# Antibody design against a Cytophagales STAS/SEC14 domain-containing protein

Target: MKSLHHESNLEVTHLLKPNILYCNWIGPQTTEGIKQSGAVILDLQVRHAFRKILNDNTQVVGPWHLAARWTADEWFPAMVNAGMTHFAWVLSPNVFAETSAKRALPTGDVVTTFKSYDDAFAWLTDKP

Starting antibody Fv: VH: QVQLVQSGAEVKKPGASVKVSCKASGYTFDIYFIHWVRQAPGQGLEYMGWISPAFGIANYAQKFQGRVTMTRDTSISTVYMEVRRLRSDDTAVYYCATIGPDLDVWGQGTLVTVSS VL: DIVMTQSPSSLSASVGDRVTITCRASQNIDDYLHWYQHEPGKAPKLLIYAATNLEGGVTSRFSGSGSGTDFTLTISTLQPEDFATYYCLQYDTSPDTFGGGTKVDIK

Backbone model:
């Protein structure tokens, strides 16, 4: 695996063999931080042409619902336009972070939520 | 046809600011990030950063953080790059570009000359 | 930042020569590397994308090879229009970084 981005709130890793972009979010997230980090992920998506993303929120704490509509209405459509076909979302065990993620779900079937990394990974590796 | 058309050459004094425009046409403006690259006389290409036209969010190479601001106006498919507190070593040709496997298009370049 | 070490910085060659230019990355960048041709007064032109793929409309005299940290651009038979400066660009890890360039001059 290869690190593509490393900041205090987000680590992005290319899982080379399954060709998956792994996004590991860490700690509390601010609205501005989510938007900035989201733009970084989109840049990587556009330039590396990934199709499968594993988004890990297991280390996210606290609410981030103020960014939920932007995530659903702006970020996800941009990622789909950039070639994303499958997004596996591992939800936080923190109730407020989990609730924020559920408010951020886009319409359609591109996103599937999971309780564990292993289930999310297995689901993505079964995709083309 | 896909194009990036930049504003014309500028002459500035040290301490001033310059704002260069880059107008996109022939593709969906929101999809591709606009990157800025400069070349000082006798020097190589130097990467400055990018702006997401979809989000209006920019990311700057560390050298330019704090002096460069990138913005966009989606209604006219245009991005802007502003350099503040100009120094003589900011004299360069400034390029906007899409950079990536699907689309790689460069503007014609904008010469900014900083002289006293 | 990823440092791209490009060599040579300049060379002189004659029409018909075979030219090779190298870039070395300070860490593994897989194949996330472009090669550009740049003439003064013009915009840079993409020649090779993703280390080895010839851009559409670019003459097959250009080829790219390598992956990981070591990359090579080859011009098989130098032509008058090939006298320019050549740059590698890595786009694997932010920020993007260019090599220092290789100026190819007529002998």
């Amino acid at each position: 695996m290869k690190s593509l981005h490393h900041e205090s709130n987000l680590e992005v890793t290319h899982l080379l063999k399954p060709n998956i972009l792994y996004c590991n979010w860490i700690g509390p997230q601010t609205t501005e931080g989510i938007k900035q980090s989201g733009a970084v992920i989109l840049d990587l998506q556009v330039r590396h042409a990934f199709r499968k993303i594993l988004n890990d929120n297991t280390q996210v704490v606290g609410p981030w619902h103020l960014a939920a509509r932007w995530t659903a209405d702006e970020w996800f459509p941009a990622m789909v336009n950039a070639g994303m076909t499958h997004f596996a979302w591992v939800l936080s065990p923190n109730v407020f972070a989990e609730t924020s993620a559920k408010r951020a779900l886009p319409t359609g079937d591109v996103v599937t939520t999971f309780k564990s990394y292993d289930d999310a990974f297995a689901w993505l590796t079964d995709k083309p | 046809q896909v194009q990036l058309v930049q504003s014309g050459a500028e002459v500035k004094k040290p301490g001033a600011s310059v704002k260069v425009s880059c107008k996109a046409s022939g593709y969906t403006f929101d999809i591709y990030f606009i990157h800025w690259v400069r070349q000082a006389p006798g020097q190589g290409l130097e990467y400055m950063g990018w702006i997401s036209p979809a989000f209006g969010i920019a990311n700057y190479a560390q050298k330019f953080q704090g002096r460069v601001t990138m913005t966009r106006d989606t209604s006219i498919s245009t991005v802007y790059m502003e350099v503040r507190r100009l120094r003589s070593d900011d004299t360069a040709v400034y390029y906007c570009a899409t950079i990536g496997p699907d689309l790689d298009v460069w503007g014609q370049g904008t010469l900014v000359t900083v002289s006293s | 930042d990823i440092v791209m070490t490009q060599s040579p910085s300049s060379l002189s060659a004659s029409v018909g020569d075979r030219v090779t230019i190298t870039c070395r990355a300070s860490q593994n960048i897989d194949d996330y590397l472009h090669w550009y041709q740049h003439e003064p007064g013009k915009a840079p032109k993409l020649l090779i994308y993703a280390a080895t793929n010839l851009e559409g409309g670019v003459t097959s005299r250009f080829s790219g090879s390598g992956s990981g940290t070591d990359f090579t651009l080859t011009i098989s038979t130098l032509q008058p229009e090939d006298f320019a400066t050549y740059y590698c660009l890595q786009y694997d890890t932010s920020p993007d970084t260019f090599g220092g360039g290789t100026k190819v001059d007529i002998k």

Every structure and binding outcome here is predicted by computation, not measured.

## Design 1: H:W50→N

Problem: H:W50 (H: marks the heavy chain and L: the light, each numbered sequentially; target residues have no prefix) lies against A39, V40 and D43 and hydrogen-bonds to D43. What does asparagine do here?

Solution: Predicted affinity is much lower, and the antibody cannot be placed reliably on the target. Asparagine can form hydrogen bonds, but probably cannot cover this helical surface as the broad ring does.

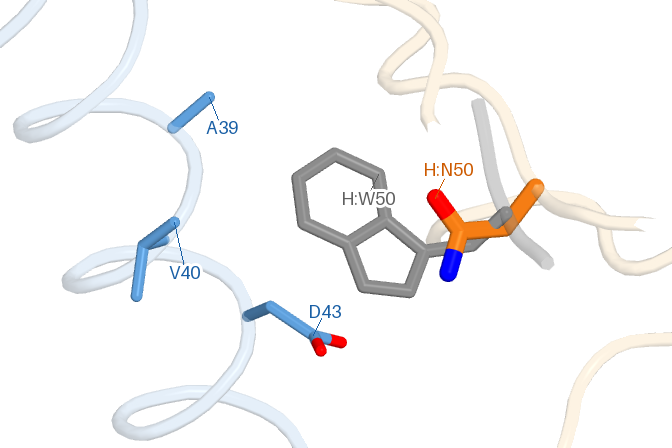
H:W50→N beside A39, V40 and D43, with the old side chain gray, the new one orange and target residues blue. The close-ups each come from a single predicted structure, whose polar contacts are dashed; the discussion ignores those that don't recur across predictions.

## Design 2: L:T52→S

Problem: L:T52, in CDR-L2, makes no consistent contact with the target. Does removing its methyl group matter?

Solution: Predicted affinity is essentially unchanged. Serine also stays clear of the target, so the methyl group seems unimportant. Threonine is kept.

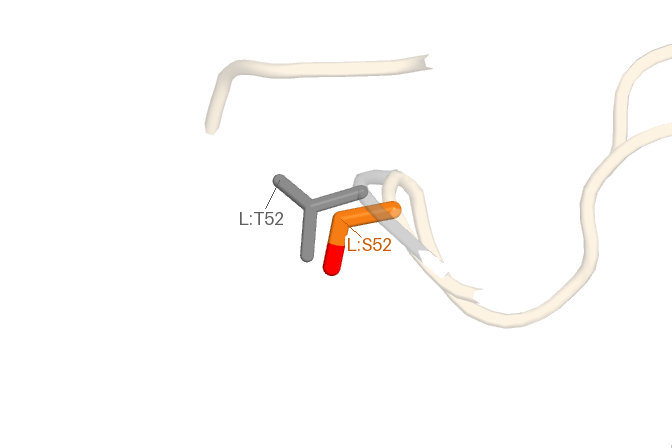
L:T52→S, with no target residue near enough to show.

## Design 3: H:F55→M

Problem: H:F55, in CDR-H2, nestles against A39, L42, W70, E74, W75 and A78. How does methionine compare?

Solution: The change gives much lower predicted affinity and leaves the binding position uncertain. Methionine is hydrophobic too, but its flexible, unbranched chain may fit this largely nonpolar patch less snugly.

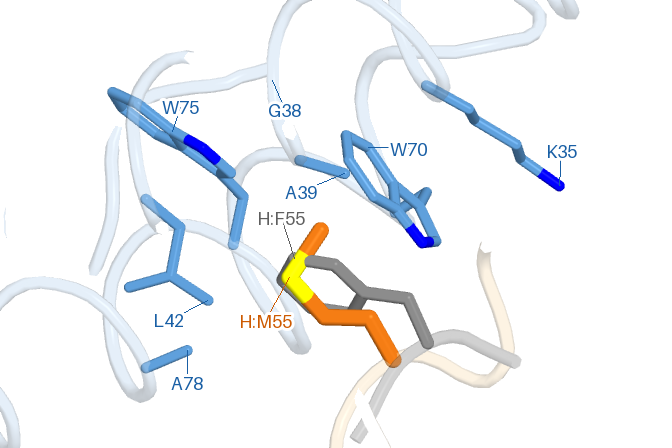
H:F55→M among K35, G38, A39, L42, W70, W75 and A78.

## Design 4: H:I57→W

Problem: H:I57 rests on K35, Q36 and A39. What follows from a larger hydrophobic side chain?

Solution: Predicted affinity is far lower, and no dependable complex emerges. Tryptophan is probably too bulky for the space between CDR-H2 and the target helix.

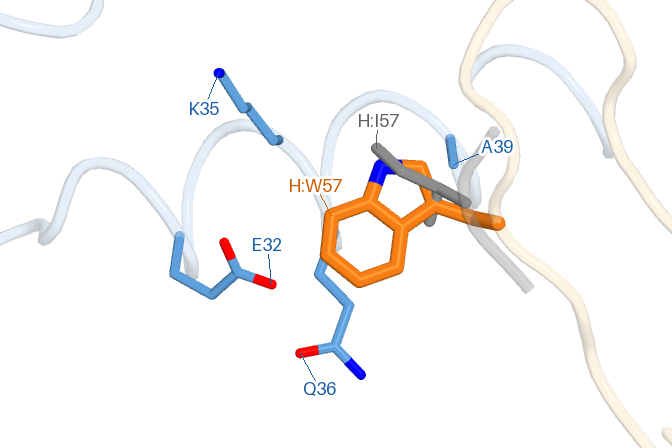
H:I57→W near E32, K35, Q36 and A39.

## Design 5: L:Y32→T and L:Y91→F

Problem: L:Y32 touches H48 and hydrogen-bonds to it, while L:Y91 leans on R47. What happens when both tyrosines are replaced?

Solution: Together the changes lower predicted affinity. L:T32 still touches H48 but lacks the hydrogen bond, and L:F91 contacts both R47 and H48. The missing bond may be responsible, though neither change is tested alone.

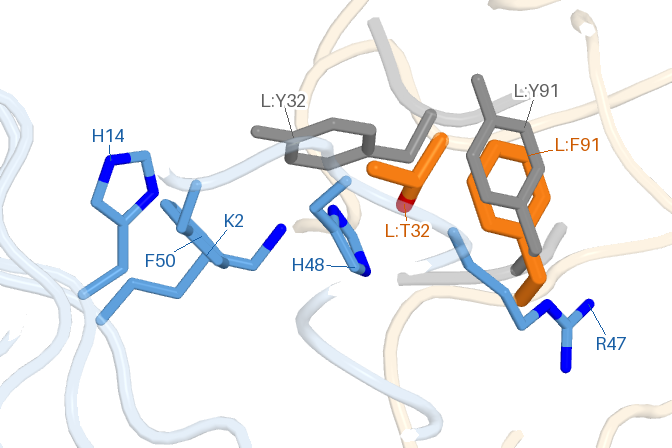
L:Y32→T and L:Y91→F with K2, H14, R47, H48 and F50.

## Design 6: H:A58→L

Problem: H:A58 hydrogen-bonds to Q36 through its backbone. Does its side chain matter?

Solution: With leucine, predicted affinity is much lower and the modelled binding position is unreliable. The extra bulk may disturb CDR-H2, which supplies much of the interface.

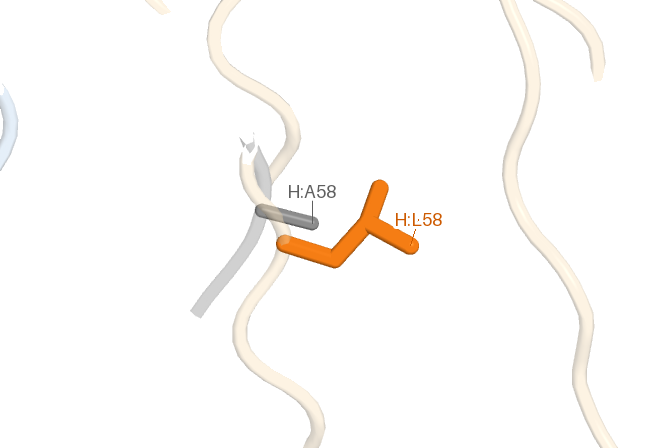
H:A58→L, with no target residue within drawing range.

## Design 7: H:Y32→R

Problem: H:Y32, in CDR-H1, has no lasting contact with the target. What does a long, positive side chain do here?

Solution: Predicted affinity comes out far lower. H:R32 reaches V46, so the contacts do not explain the loss. The tyrosine may support the loop carrying H:F33, which lies against L42 and D43.

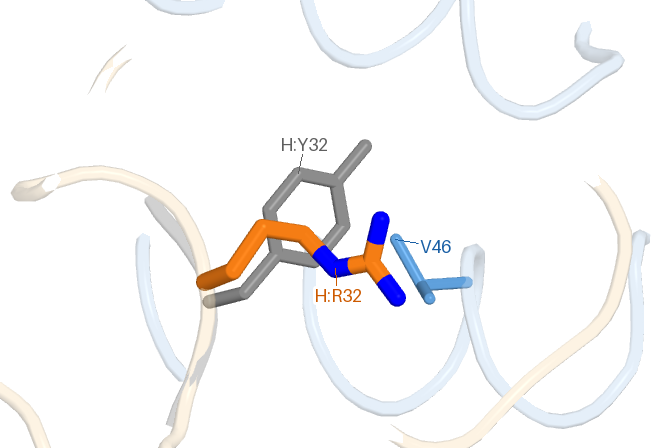
H:Y32→R near V46, with the old binder overlaid on the new pose.

## Design 8: H:P101→R

Problem: H:P101, in CDR-H3, does not consistently touch the target. How does arginine fare in its place?

Solution: Predicted affinity is higher, making this the best design so far. H:R101 forms no persistent contact either, so the cause is unclear. Removing proline's backbone constraint, or adding a charge, may help indirectly.

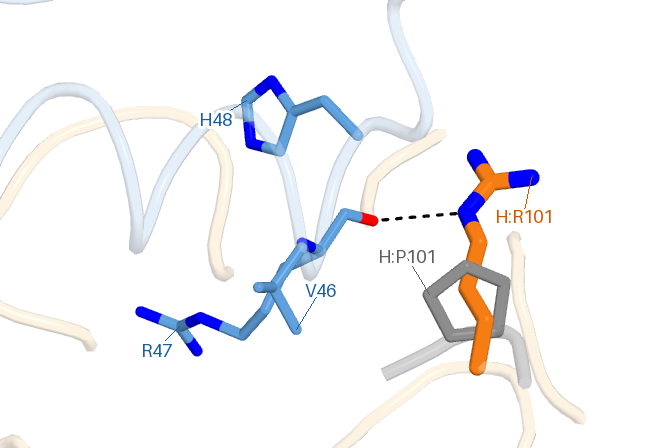
H:P101→R with V46, R47 and H48.

## Design 9: H:N59→A

Problem: H:N59 only grazes Q36 and V40. What is the effect of trimming it to alanine?

Solution: The result is lower predicted affinity, so asparagine stays. H:A59 brushes Q36 alone. Elsewhere, L:N28 gains a backbone hydrogen bond to K2, while L:Y91 stops packing against H48 and L:D92 against K2. Asparagine may help set how the whole antibody sits.

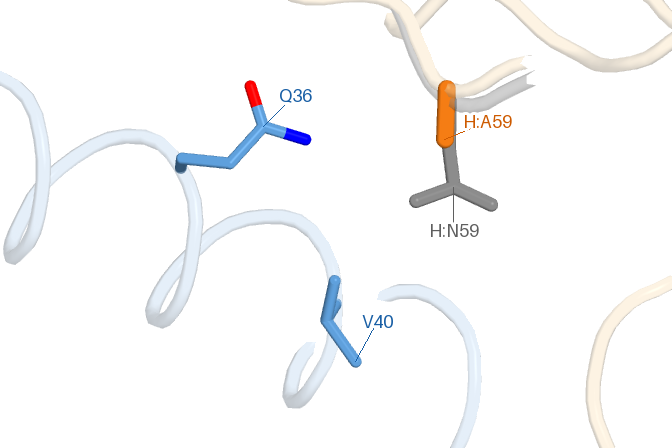
H:N59→A beside Q36 and V40.

## Design 10: H:F55→L

Problem: H:F55 occupies the patch formed by A39, L42, W70, E74, W75 and A78. How does leucine compare?

Solution: Leucine gives higher predicted affinity and joins H:R101 in the best design so far. It keeps all those contacts except A78. H:F33 gains contact with V46, and L:N28 a backbone hydrogen bond to K2. Lost are the packing of H:H35 on R47 and of L:D92 on K2, and the backbone hydrogen bond from L:Y91 to H48.

Shape probably matters here. Leucine and phenylalanine branch at the same carbon, unlike methionine, and the smaller leucine may seat more comfortably.

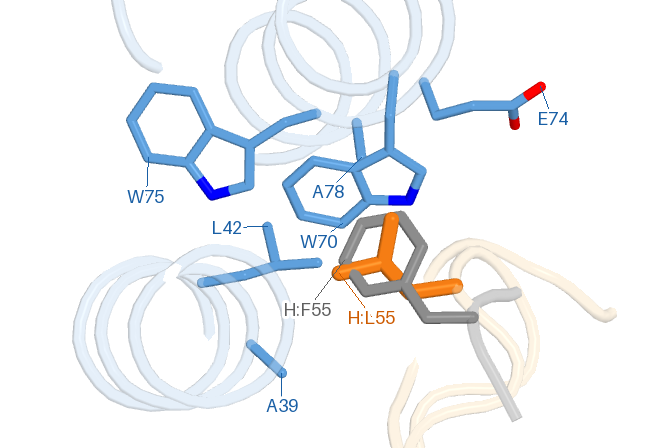
H:F55→L among A39, L42, W70, E74, W75 and A78.

## Design 11: H:A58→H

Problem: H:A58 meets Q36 through a backbone hydrogen bond. What does a polar ring do at this position?

Solution: Predicted affinity is much lower, and alanine is retained. The bond to Q36 survives, so the contacts offer no explanation. Since leucine also fares poorly, the loop probably needs a small residue here.

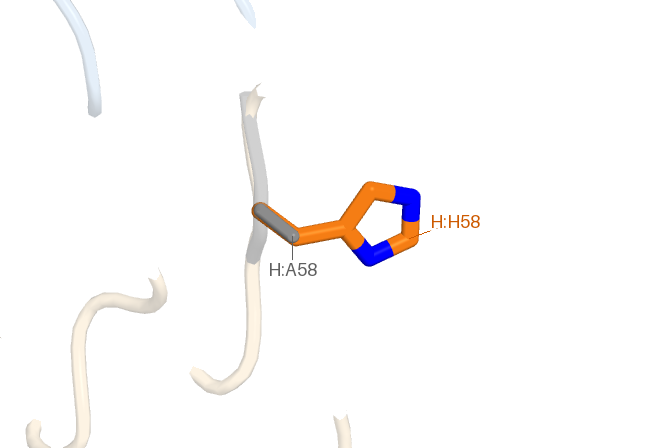
H:A58→H, with no target residue close enough to appear.

## Design 12: H:G100→A and H:D104→N

Problem: Neither H:G100 nor H:D104, both in CDR-H3, holds a contact with the target. What comes of adding a methyl group to one and neutralizing the other?

Solution: The pair has higher predicted affinity and is carried into the best design so far. Neither new residue engages the target steadily. However, L:Y32 gains a hydrogen bond to H48, and L:Y91 and L:D92 gain backbone hydrogen bonds to R47 and H48, respectively. H:I57 no longer packs against Q36, nor L:Y91 against R47, and L:N28 loses its bond to K2.

A subtly reshaped CDR-H3 may position the light chain better, but neither change can be credited individually.

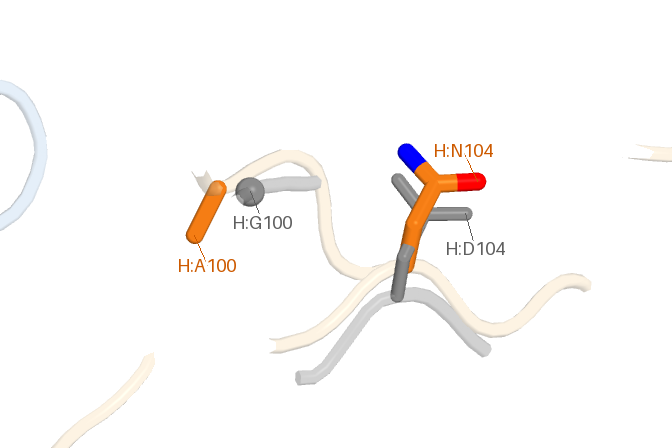
H:G100→A and H:D104→N, with no target residue near enough to show.

## Design 13: L:D96→N

Problem: L:D96 forms a salt bridge with R47. How much does its charge matter?

Solution: Predicted affinity stays about level, and aspartate is kept. L:N96 hydrogen-bonds to R47, suggesting that a neutral polar partner can stand in for the charged one.

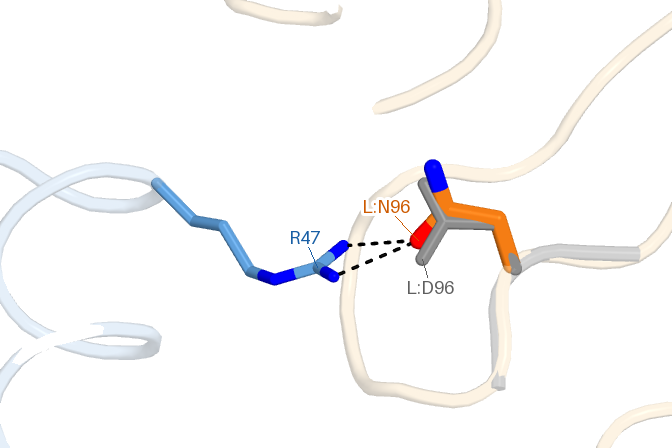
L:D96→N beside R47.

## Design 14: H:H35→E

Problem: H:H35 makes only glancing contact with R47. What does a negative charge do here?

Solution: There is no appreciable difference in predicted affinity, so histidine remains. H:E35 also just skims R47, perhaps too poorly placed for a salt bridge. Elsewhere, L:T93 gains contact with L44, and L:D30 stops packing against K2.

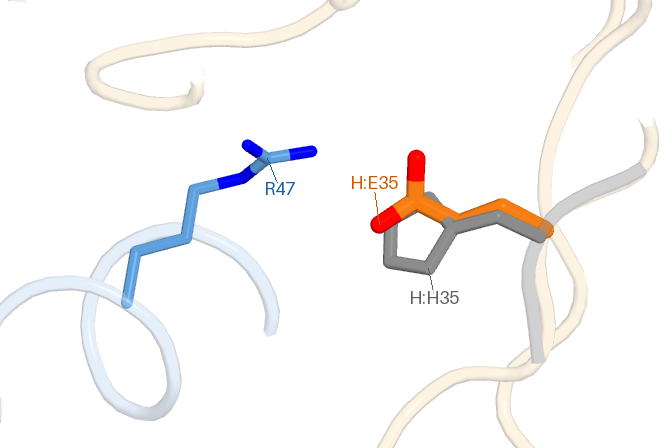
H:H35→E near R47.

## The final design

Design 12 is the best overall, carrying H:F55→L, H:G100→A, H:P101→R and H:D104→N. Its predicted affinity is much higher than that of the starting antibody, and its interface is modelled with confidence.

Final sequence: VH: QVQLVQSGAEVKKPGASVKVSCKASGYTFDIYFIHWVRQAPGQGLEYMGWISPALGIANYAQKFQGRVTMTRDTSISTVYMEVRRLRSDDTAVYYCATIARDLNVWGQGTLVTVSS VL: DIVMTQSPSSLSASVGDRVTITCRASQNIDDYLHWYQHEPGKAPKLLIYAATNLEGGVTSRFSGSGSGTDFTLTISTLQPEDFATYYCLQYDTSPDTFGGGTKVDIK

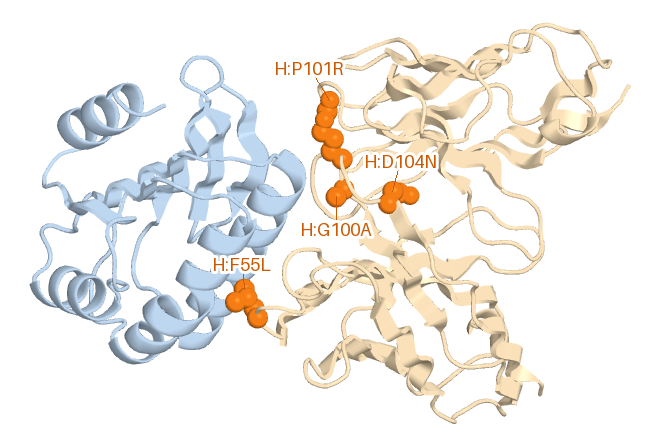
The final complex, with the target pale blue, the binder pale orange and side chains that differ from the start as orange spheres.

## What this target wants from a binder

On the target's helical face, the predictions favor well-fitted hydrophobic side chains. H:F33 covers L42, D43 and V46, and the large ring of H:W50 covers A39, V40 and D43. Compact, branched H:L55 suits the patch around L42, W70 and W75, and H:I57 fits against K35 and A39. H:A58 bonds to Q36 through its backbone and appears best kept small.

Around K2, R47 and H48, they favor polar partners. L:D30 and L:D92 form salt bridges with K2, L:Y32 and L:D92 hydrogen-bond to H48, and the backbone of L:Y91 bonds to R47, while L:T93 rests on L4. Either aspartate or asparagine serves R47 from L:96. In CDR-H3, the predictions prefer H:R101 and the pair H:A100 and H:N104, although none consistently touches the target.

They disfavor asparagine at H:50, methionine at H:55, added bulk at H:57 or H:58, arginine at H:32, alanine at H:59, and the combination of L:Y32→T with L:Y91→F.